# Designing a minibinder against cellulose synthase

The target is cellulose synthase from Pseudomonadaceae, possibly a single domain of it: MTSANPIETRSLAYLAKQRGSAQGLPMLQALVGEMFDSAGEHDGCAFMRHVGRRMANELGTPSASTLEALEEAINNQWLGMDWGWVTLTTDGRSLTLTHGAYPGAGGGSSQWQAAMAALLEGLYEAWLVVLGEGAPLRVSCTEQVEMALVFRCHGA

The starting design is a 71-residue minibinder: MSLEEELDEEVEEQKERWRERGQSPIGLLLARIATAGKYEDYPGFEEAFEEYKKKLREAYEEVKEEREEAN

Folding the sequences together gives this model.
Amino acid sequence: MTSANPIETRSLAYLAKQRGSAQGLPMLQALVGEMFDSAGEHDGCAFMRHVGRRMANELGTPSASTLEALEEAINNQWLGMDWGWVTLTTDGRSLTLTHGAYPGAGGGSSQWQAAMAALLEGLYEAWLVVLGEGAPLRVSCTEQVEMALVFRCHGA
Amino acid sequence: MSLEEELDEEVEEQKERWRERGQSPIGLLLARIATAGKYEDYPGFEEAFEEYKKKLREAYEEVKEEREEAN
């Protein structure tokens, strides 16, 4: 038994890290660019919102009872995927989600930034509708700031 | 139906959902957000919404107490 095999341990850690980075941002950005060039921005964003909804369903809705717990749960999810961080704030009539360091933040094409915004709109909307027990909610990206996207959850 | 009556119905519907599905502070927040979006353009919304929020909080606490007493 090789319980302290440093070559195997290091190799497995590298492969786990390689597998996380195997989503290859350049290939995904090229894919999105080709899709937007072929389908147009409106249809491309609609497609990406559906991708976000699918991801939300596959990841599962975070189990949280307070806004603070929800923020922590979402951040734990993003940490495991290297998808950045989020903060949640509210004024009582809407919920603001600021998502920083998402894939390709601060770089990539305007198409990539639009695709990520649409994807996260669909993803966060799907999660929040479940948490709101089916309440008619919408999530819209309202601005892009330094390496972050800002979303507003509001009544539809 | 008046805005106040519609908002009262929203409270009763939400109260029933909490009894059936459970409740949480995040669900209370999201219910208020959804209702604000539905009615914010109605005349008299600001005053009616403040009353709605009080009634919704009261309903939330009522269902919470029902659940705690059943335990």
């Amino acid at each position: 038994m090789t319980s302290a095999n440093p070559i195997e341990t290091r190799s497995l850690a590298y492969l786990a890290k390689q597998r996380g980075s195997a989503q290859g941002l350049p290939m995904l950005q090229a894919l999105v660019g080709e899709m937007f060039d072929s389908a147009g921005e409106h249809d491309g964003c609609a497609f990406m919102r559906h991708v976000g909804r699918r991801m939300a369903n596959e990841l599962g809705t975070p189990s949280a009872s307070t806004l603070e717990a929800l923020e922590e749960a979402i951040n734990n999810q993003w940490l495991g995927m290297d998808w950045g961080w989020v903060t949640l704030t509210t004024d009582g009539r809407s919920l603001t989600l600021t998502h920083g360091a998402y894939p390709g933040a601060g770089g990539g094409s305007s198409q990539w930034q639009a695709a990520m915004a649409a994807l996260l709109e669909g993803l966060y909307e799907a999660w929040l509708v479940v948490l709101g027990e089916g309440a008619p909610l919408r999530v819209s990206c309202t601005e892009q700031v330094e390496m972050a996207l800002v979303f507003r959850c509001h009544g539809a | 139906m008046s805005l106040e009556e519609e908002l009262d119905e929203e409270v009763e519907e939400q109260k029933e959902r909490w009894r059936e599905r459970g409740q949480s502070p995040i669900g209370l927040l999201l219910a208020r957000i959804a209702t604000a979006g539905k009615y914010e353009d109605y005349p008299g919304f600001e005053e009616a919404f403040e009353e709605y929020k009080k009634k919704l909080r009261e309903a939330y606490e009522e269902v919470k107490e029902e659940r705690e007493e059943a335990n």

All structures and binding effects here are model predictions, so experiments might show something different.

1. What does I26M/F45L, in the binder's second and third helices, do to the starting design? The candidate is expected to be a much weaker binder. Originally, I26 rests against the target's S65, T66, L67 and L70 and shares a backbone hydrogen bond with S65, while F45 only grazes the target's R93. With both replaced, the binder cannot be placed reliably on the target, so there are no new contacts to interpret and neither replacement can be singled out. The starting design remains the working design.

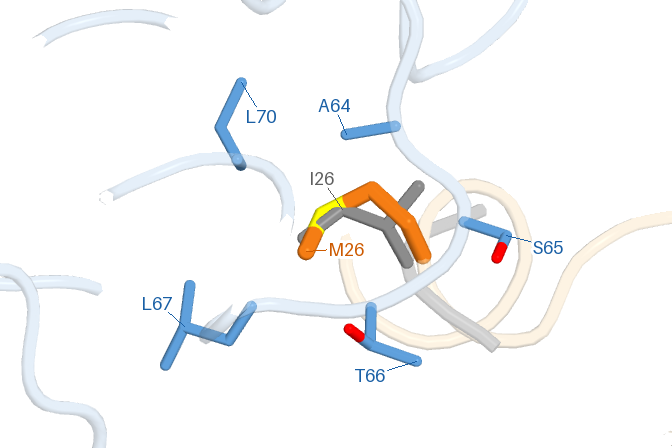
I26M near the target's S65, T66, L67 and L70, with the old side chain in gray, the new one in orange and target residues in blue. Here and below, any dashes link polar atoms that lie close in one sampled model; a bond that most other predictions lack is treated as absent in the text.

2. How does L30I/R32K, both in helix 2, compare? It ranks lower and is set aside. L30 lies against a nonpolar patch formed by the target's L128, L131, G132 and L137, and isoleucine keeps only L131 and G132. K32 loses the faint touch R32 had on the target's G92. Elsewhere, the binder's Q14 gains a hydrogen bond to the target's G132 backbone, while A34 leaves the target's P136. Isoleucine branches closer to the backbone than leucine and may cover the patch less well, though the two replacements are not tested apart.

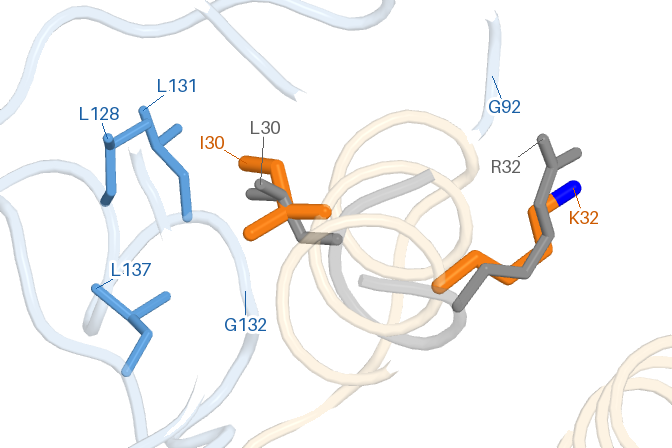
L30I/R32K with the target's G92, L128, L131, G132 and L137.

3. What about A36H, farther along helix 2? The replacement is predicted to be neutral. Alanine sits against the target's R93, and histidine does the same. There appears to be room for a ring here, but it finds no additional partner, and the working design keeps A36.

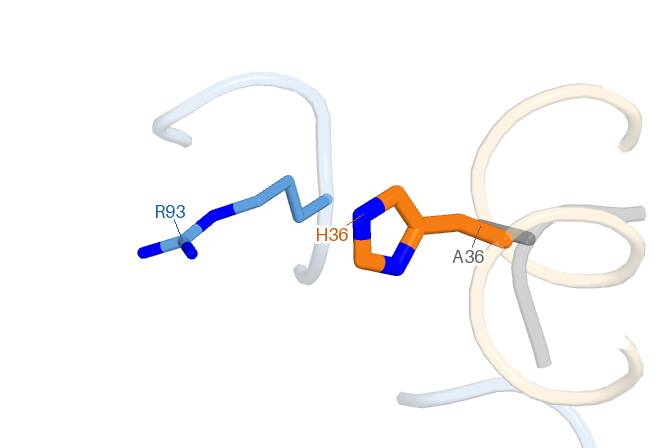
A36H beside the target's R93.

4. What happens with R21A in helix 1? Predicted binding is about the same. R21 leans on the target's E133 and hydrogen-bonds to its backbone, whereas alanine makes no lasting contact. Meanwhile, the binder's F45 settles against the target's R93, and I26 loses touch with the target's T66. Either the arginine contributes little or these shifts offset its loss. R21 stays.

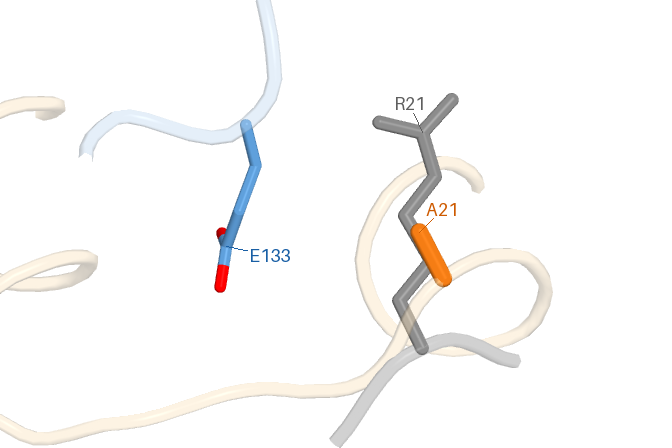
R21A and the target's E133.

5. How does R17M, a turn earlier in the same helix, fare? This candidate scores above the working design and takes its place. R17 hardly reaches the target's E133, but methionine lies against it. Giving up a positive charge near a glutamate may look costly, yet this arginine forms no salt bridge. A flexible nonpolar side chain plausibly does more by covering the glutamate's carbon atoms.

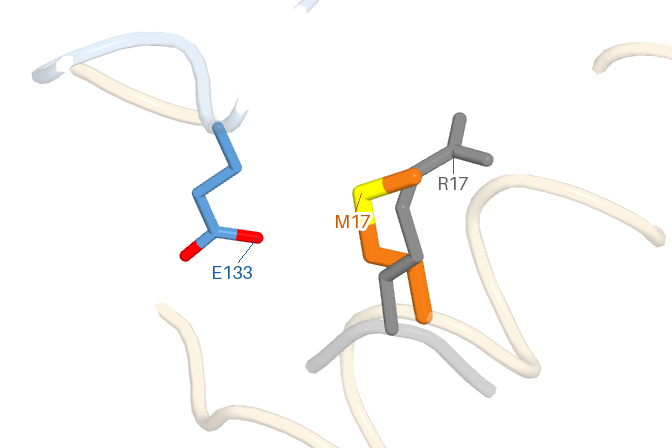
R17M and the target's E133.

6. With M17 in place, what is the effect of A34R in helix 2? It is predicted to be strongly deleterious, and A34 is retained. Alanine contacts the target's P136. Arginine keeps that contact and adds the target's A135, while the neighboring binder residue I33 loses the target's L137. The arginine gains no charged partner in this largely nonpolar spot, which may count against it, but the contacts alone do not explain so large a drop.

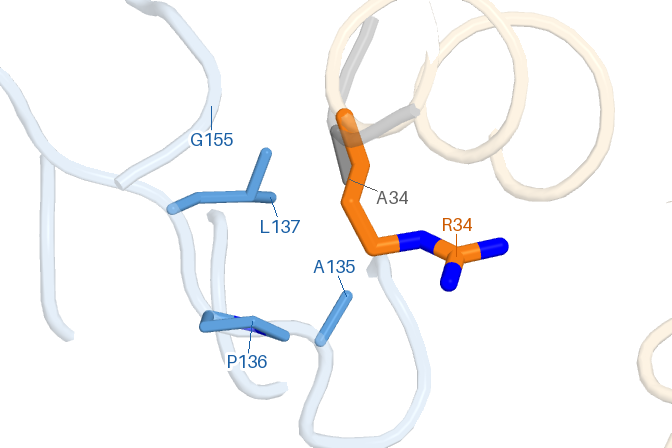
A34R with the target's A135, P136, L137 and G155.

7. What comes of the charge reversal E40K, in the loop after helix 2? The candidate ranks level with the working design. Neither glutamate nor lysine holds a contact with the target, which probably explains why the sign of the charge matters so little. The replacement is not carried forward.

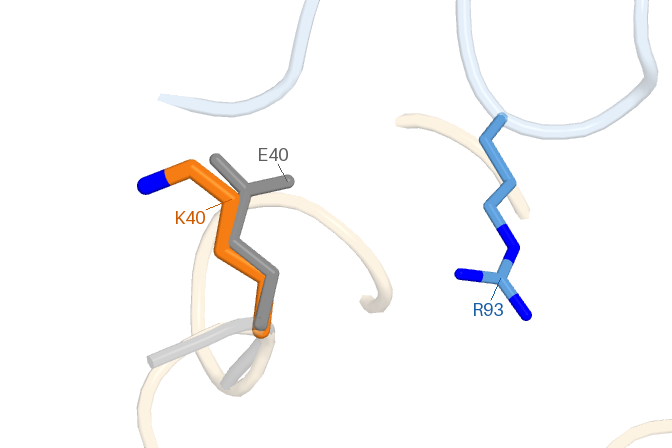
E40K shown with the target's R93.

8. And P25E, at the start of helix 2? Predicted binding is stronger, so E25 joins the working design. Proline simply rests against the target's S65. Glutamate touches the target's T66 and forms a backbone-to-backbone hydrogen bond with S65. Proline has no amide hydrogen to donate, so the benefit may come from making that backbone group available rather than from adding a negative charge.

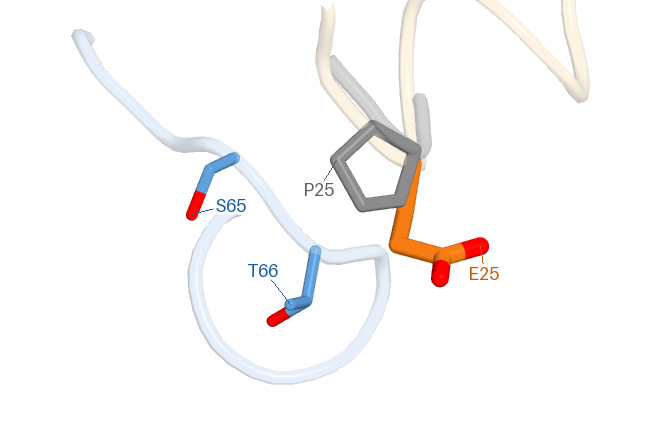
P25E with the target's S65 and T66.

9. Where does I33P/A34G, at adjacent positions in helix 2, leave the design? It scores far below the working design and is dropped. I33 nestles among the target's R93, S94, L95, L137 and H154. Proline gives up S94 and L95, although it gains a backbone hydrogen bond with the target's G155. G34 merely brushes the target around P136, and the binder's L29 loses the target's T90. Both proline and glycine tend to destabilize helices, so lost nonpolar contact and a less stable helix could each contribute.

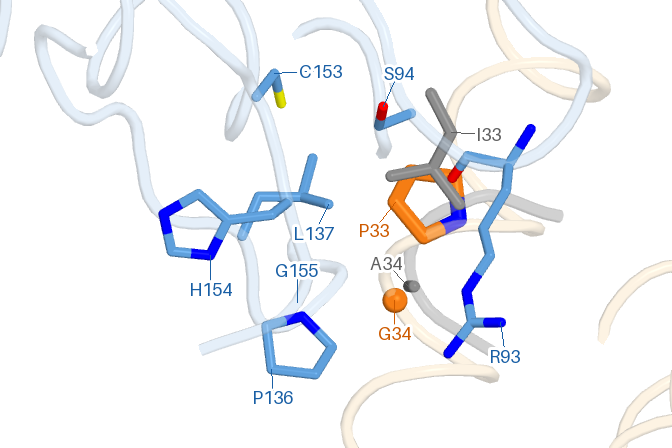
I33P/A34G with the target's R93, S94, P136, L137, H154 and G155.

10. What does I33Q do on its own? This candidate is expected to be a far weaker binder, and I33 stays. Glutamine still touches the target's R93, S94 and L95. It also hydrogen-bonds to the backbone of L95 and C153, and its own backbone pairs with G155, while the binder's R32 moves against the target's G92. However, the isoleucine's contacts with L137 and H154 disappear. The site seems to need nonpolar bulk: a polar group must shed water to enter it, and the new hydrogen bonds may not repay that cost.

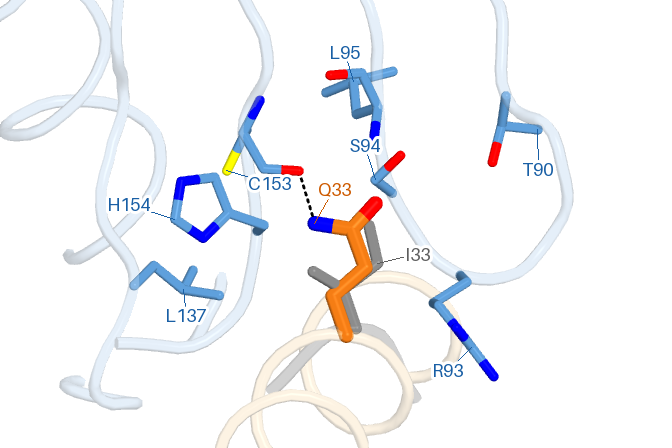
I33Q among the target's R93, S94, L95, L137, C153 and H154.

11. How does M17A/I33K, spanning helices 1 and 2, perform? It ranks much lower, and neither replacement is kept. The candidate has no dependable bound position, so only the old contacts are known: M17 against the target's E133, and I33 in the pocket lined by the target's L95 and L137. Putting a positive charge in that pocket, close to the target's R93, is a plausible cause given the I33Q result, but losing the methionine may contribute too.

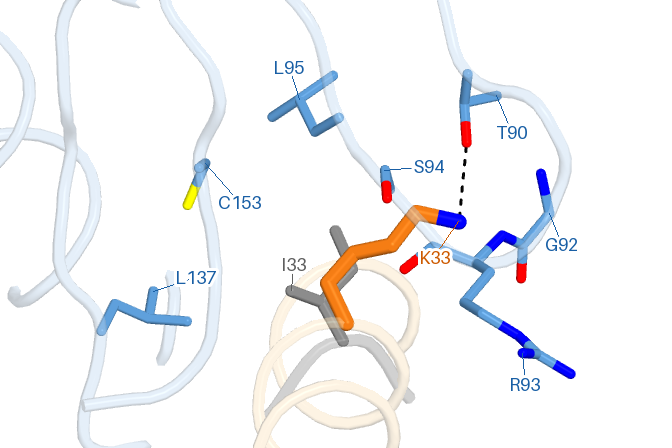
I33K with the target's R93, S94, L95 and L137.

12. What is the result of I26L/R32Q in helix 2? The pair is predicted to be beneficial, and the candidate becomes the working design. Leucine preserves the isoleucine's contacts with the target's S65, T66, L67 and L70, including the backbone hydrogen bond to S65, and extends to A64 and L131. By now R32 hydrogen-bonds to the backbone of the target's G92, and glutamine does likewise. The leucine's wider reach is an appealing explanation, but removing a positive charge near the target's R93 could also help, and neither replacement is tested alone.

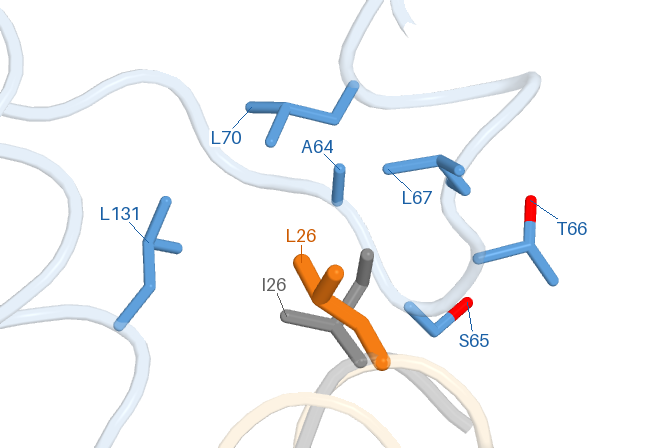
I26L with the target's A64, S65, T66, L67, L70 and L131.

13. What difference does A36N make in helix 2? Predicted binding is essentially unchanged. Asparagine keeps the alanine's contact with the target's R93 and adds hydrogen bonds to both its side chain and its backbone. These bonds may do little more than replace ones made with water. As with histidine, the position tolerates a larger residue without rewarding it, so A36 remains.

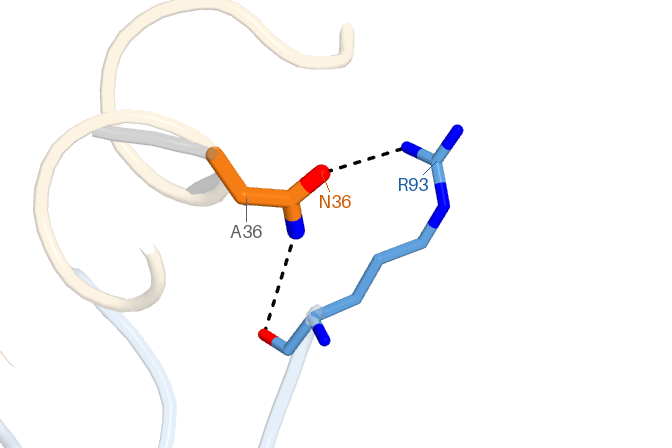
A36N beside the target's R93.

14. How does L26F, an aromatic replacement early in helix 2, compare? It scores below the working design, which keeps L26. Phenylalanine holds most of the leucine's contacts and the backbone bond to the target's S65, trading the target's A64 for L128. The binder's L29 also loses its contact with the target's L67. The rigid ring may fit this site less well and nudge the helix out of place, suggesting that shape matters as well as nonpolar character.

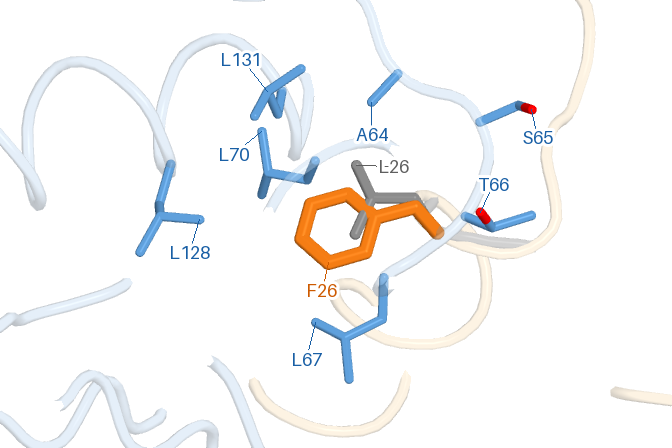
L26F with the target's S65, T66, L67, L70, L128 and L131.

15. What about the conservative replacement R21K in helix 1? It is predicted to be neutral and is not adopted. In the working design, R21 now forms a salt bridge with the target's E133, and lysine forms one too. Either positive side chain can serve, and the earlier alanine result suggests that the position contributes only modestly.

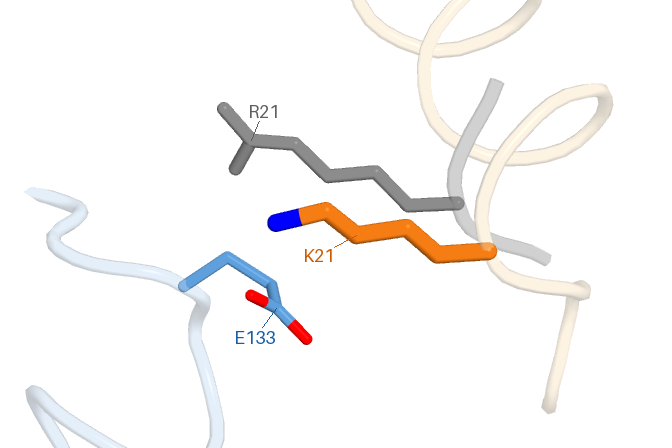
R21K and the target's E133.

16. What happens when that replacement is paired with one in helix 2, as R21K/A34H? The candidate ranks about the same, and the working design stands. K21 again bridges to the target's E133. A34 by now only skims the target, whereas histidine settles against the target's A135 and P136, and the binder's I33 loses the target's L137. A34R showed much the same pattern with a large penalty, so the lost L137 contact cannot by itself explain that earlier result. Arginine's length or charge may matter, as may the intervening changes to the design.

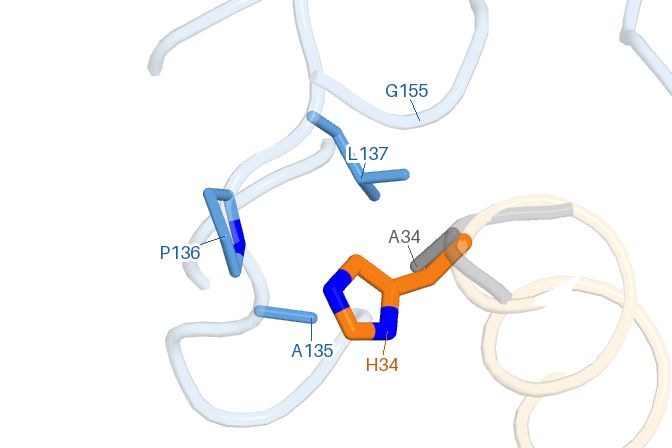
A34H with the target's A135, P136, L137 and G155.

17. How does G27M, in helix 2, fare? It scores on a par with the working design and is left out. Glycine has no persistent contact with the target, while methionine reaches the target's E133. The binder's M17 and R21 already engage that residue, so further coverage may have little to offer.

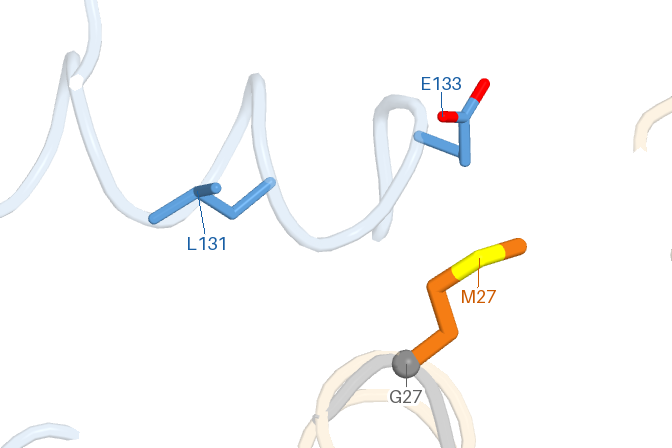
G27M with the target's L131 and E133.

The best design overall is the candidate from trial 12, which carries R17M/P25E/I26L/R32Q. It is expected to be a much stronger binder than the starting design, and its interface is modelled with confidence.

Its sequence is: MSLEEELDEEVEEQKEMWRERGQSELGLLLAQIATAGKYEDYPGFEEAFEEYKKKLREAYEEVKEEREEAN

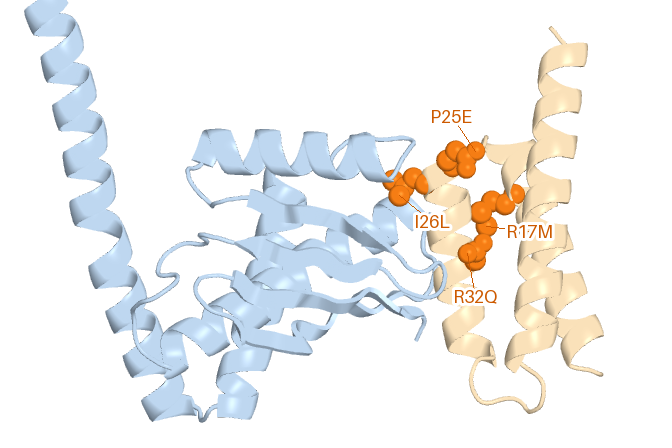
The final complex, with the target in pale blue, the binder in pale orange and side chains that differ from the start as orange spheres.

For this target, the predictions favor a helix presenting aliphatic side chains at binder positions 26, 29, 30 and 33. L26 fits against the target's A64 to L67, L70 and L131. L29, never varied, touches the target's L67 and T90, while L30 covers L128, L131, G132 and L137. I33 fills the pocket between the target's R93 to L95, L137 and H154.

Around that core, the predictions favor a residue at binder position 25 whose backbone can bond to the target's S65, as glutamate's does, and methionine at 17 against the target's E133. Glutamine at 32 keeps a hydrogen bond to the target's G92. The target's R93 is met by the binder's A36, F45 and F49 and by a salt bridge from E46. Binder positions 21, 27, 36 and 40 tolerate the replacements tried, without predicted gain.

The predictions argue against glutamine at binder position 33, phenylalanine at 26 and arginine at 34. Proline or lysine at 33, glycine at 34, isoleucine at 30 and methionine at 26 also deserve caution, although each appears only alongside another replacement. Above all, the predictions favor keeping the core nonpolar and closely fitted, even where a polar side chain would add hydrogen bonds.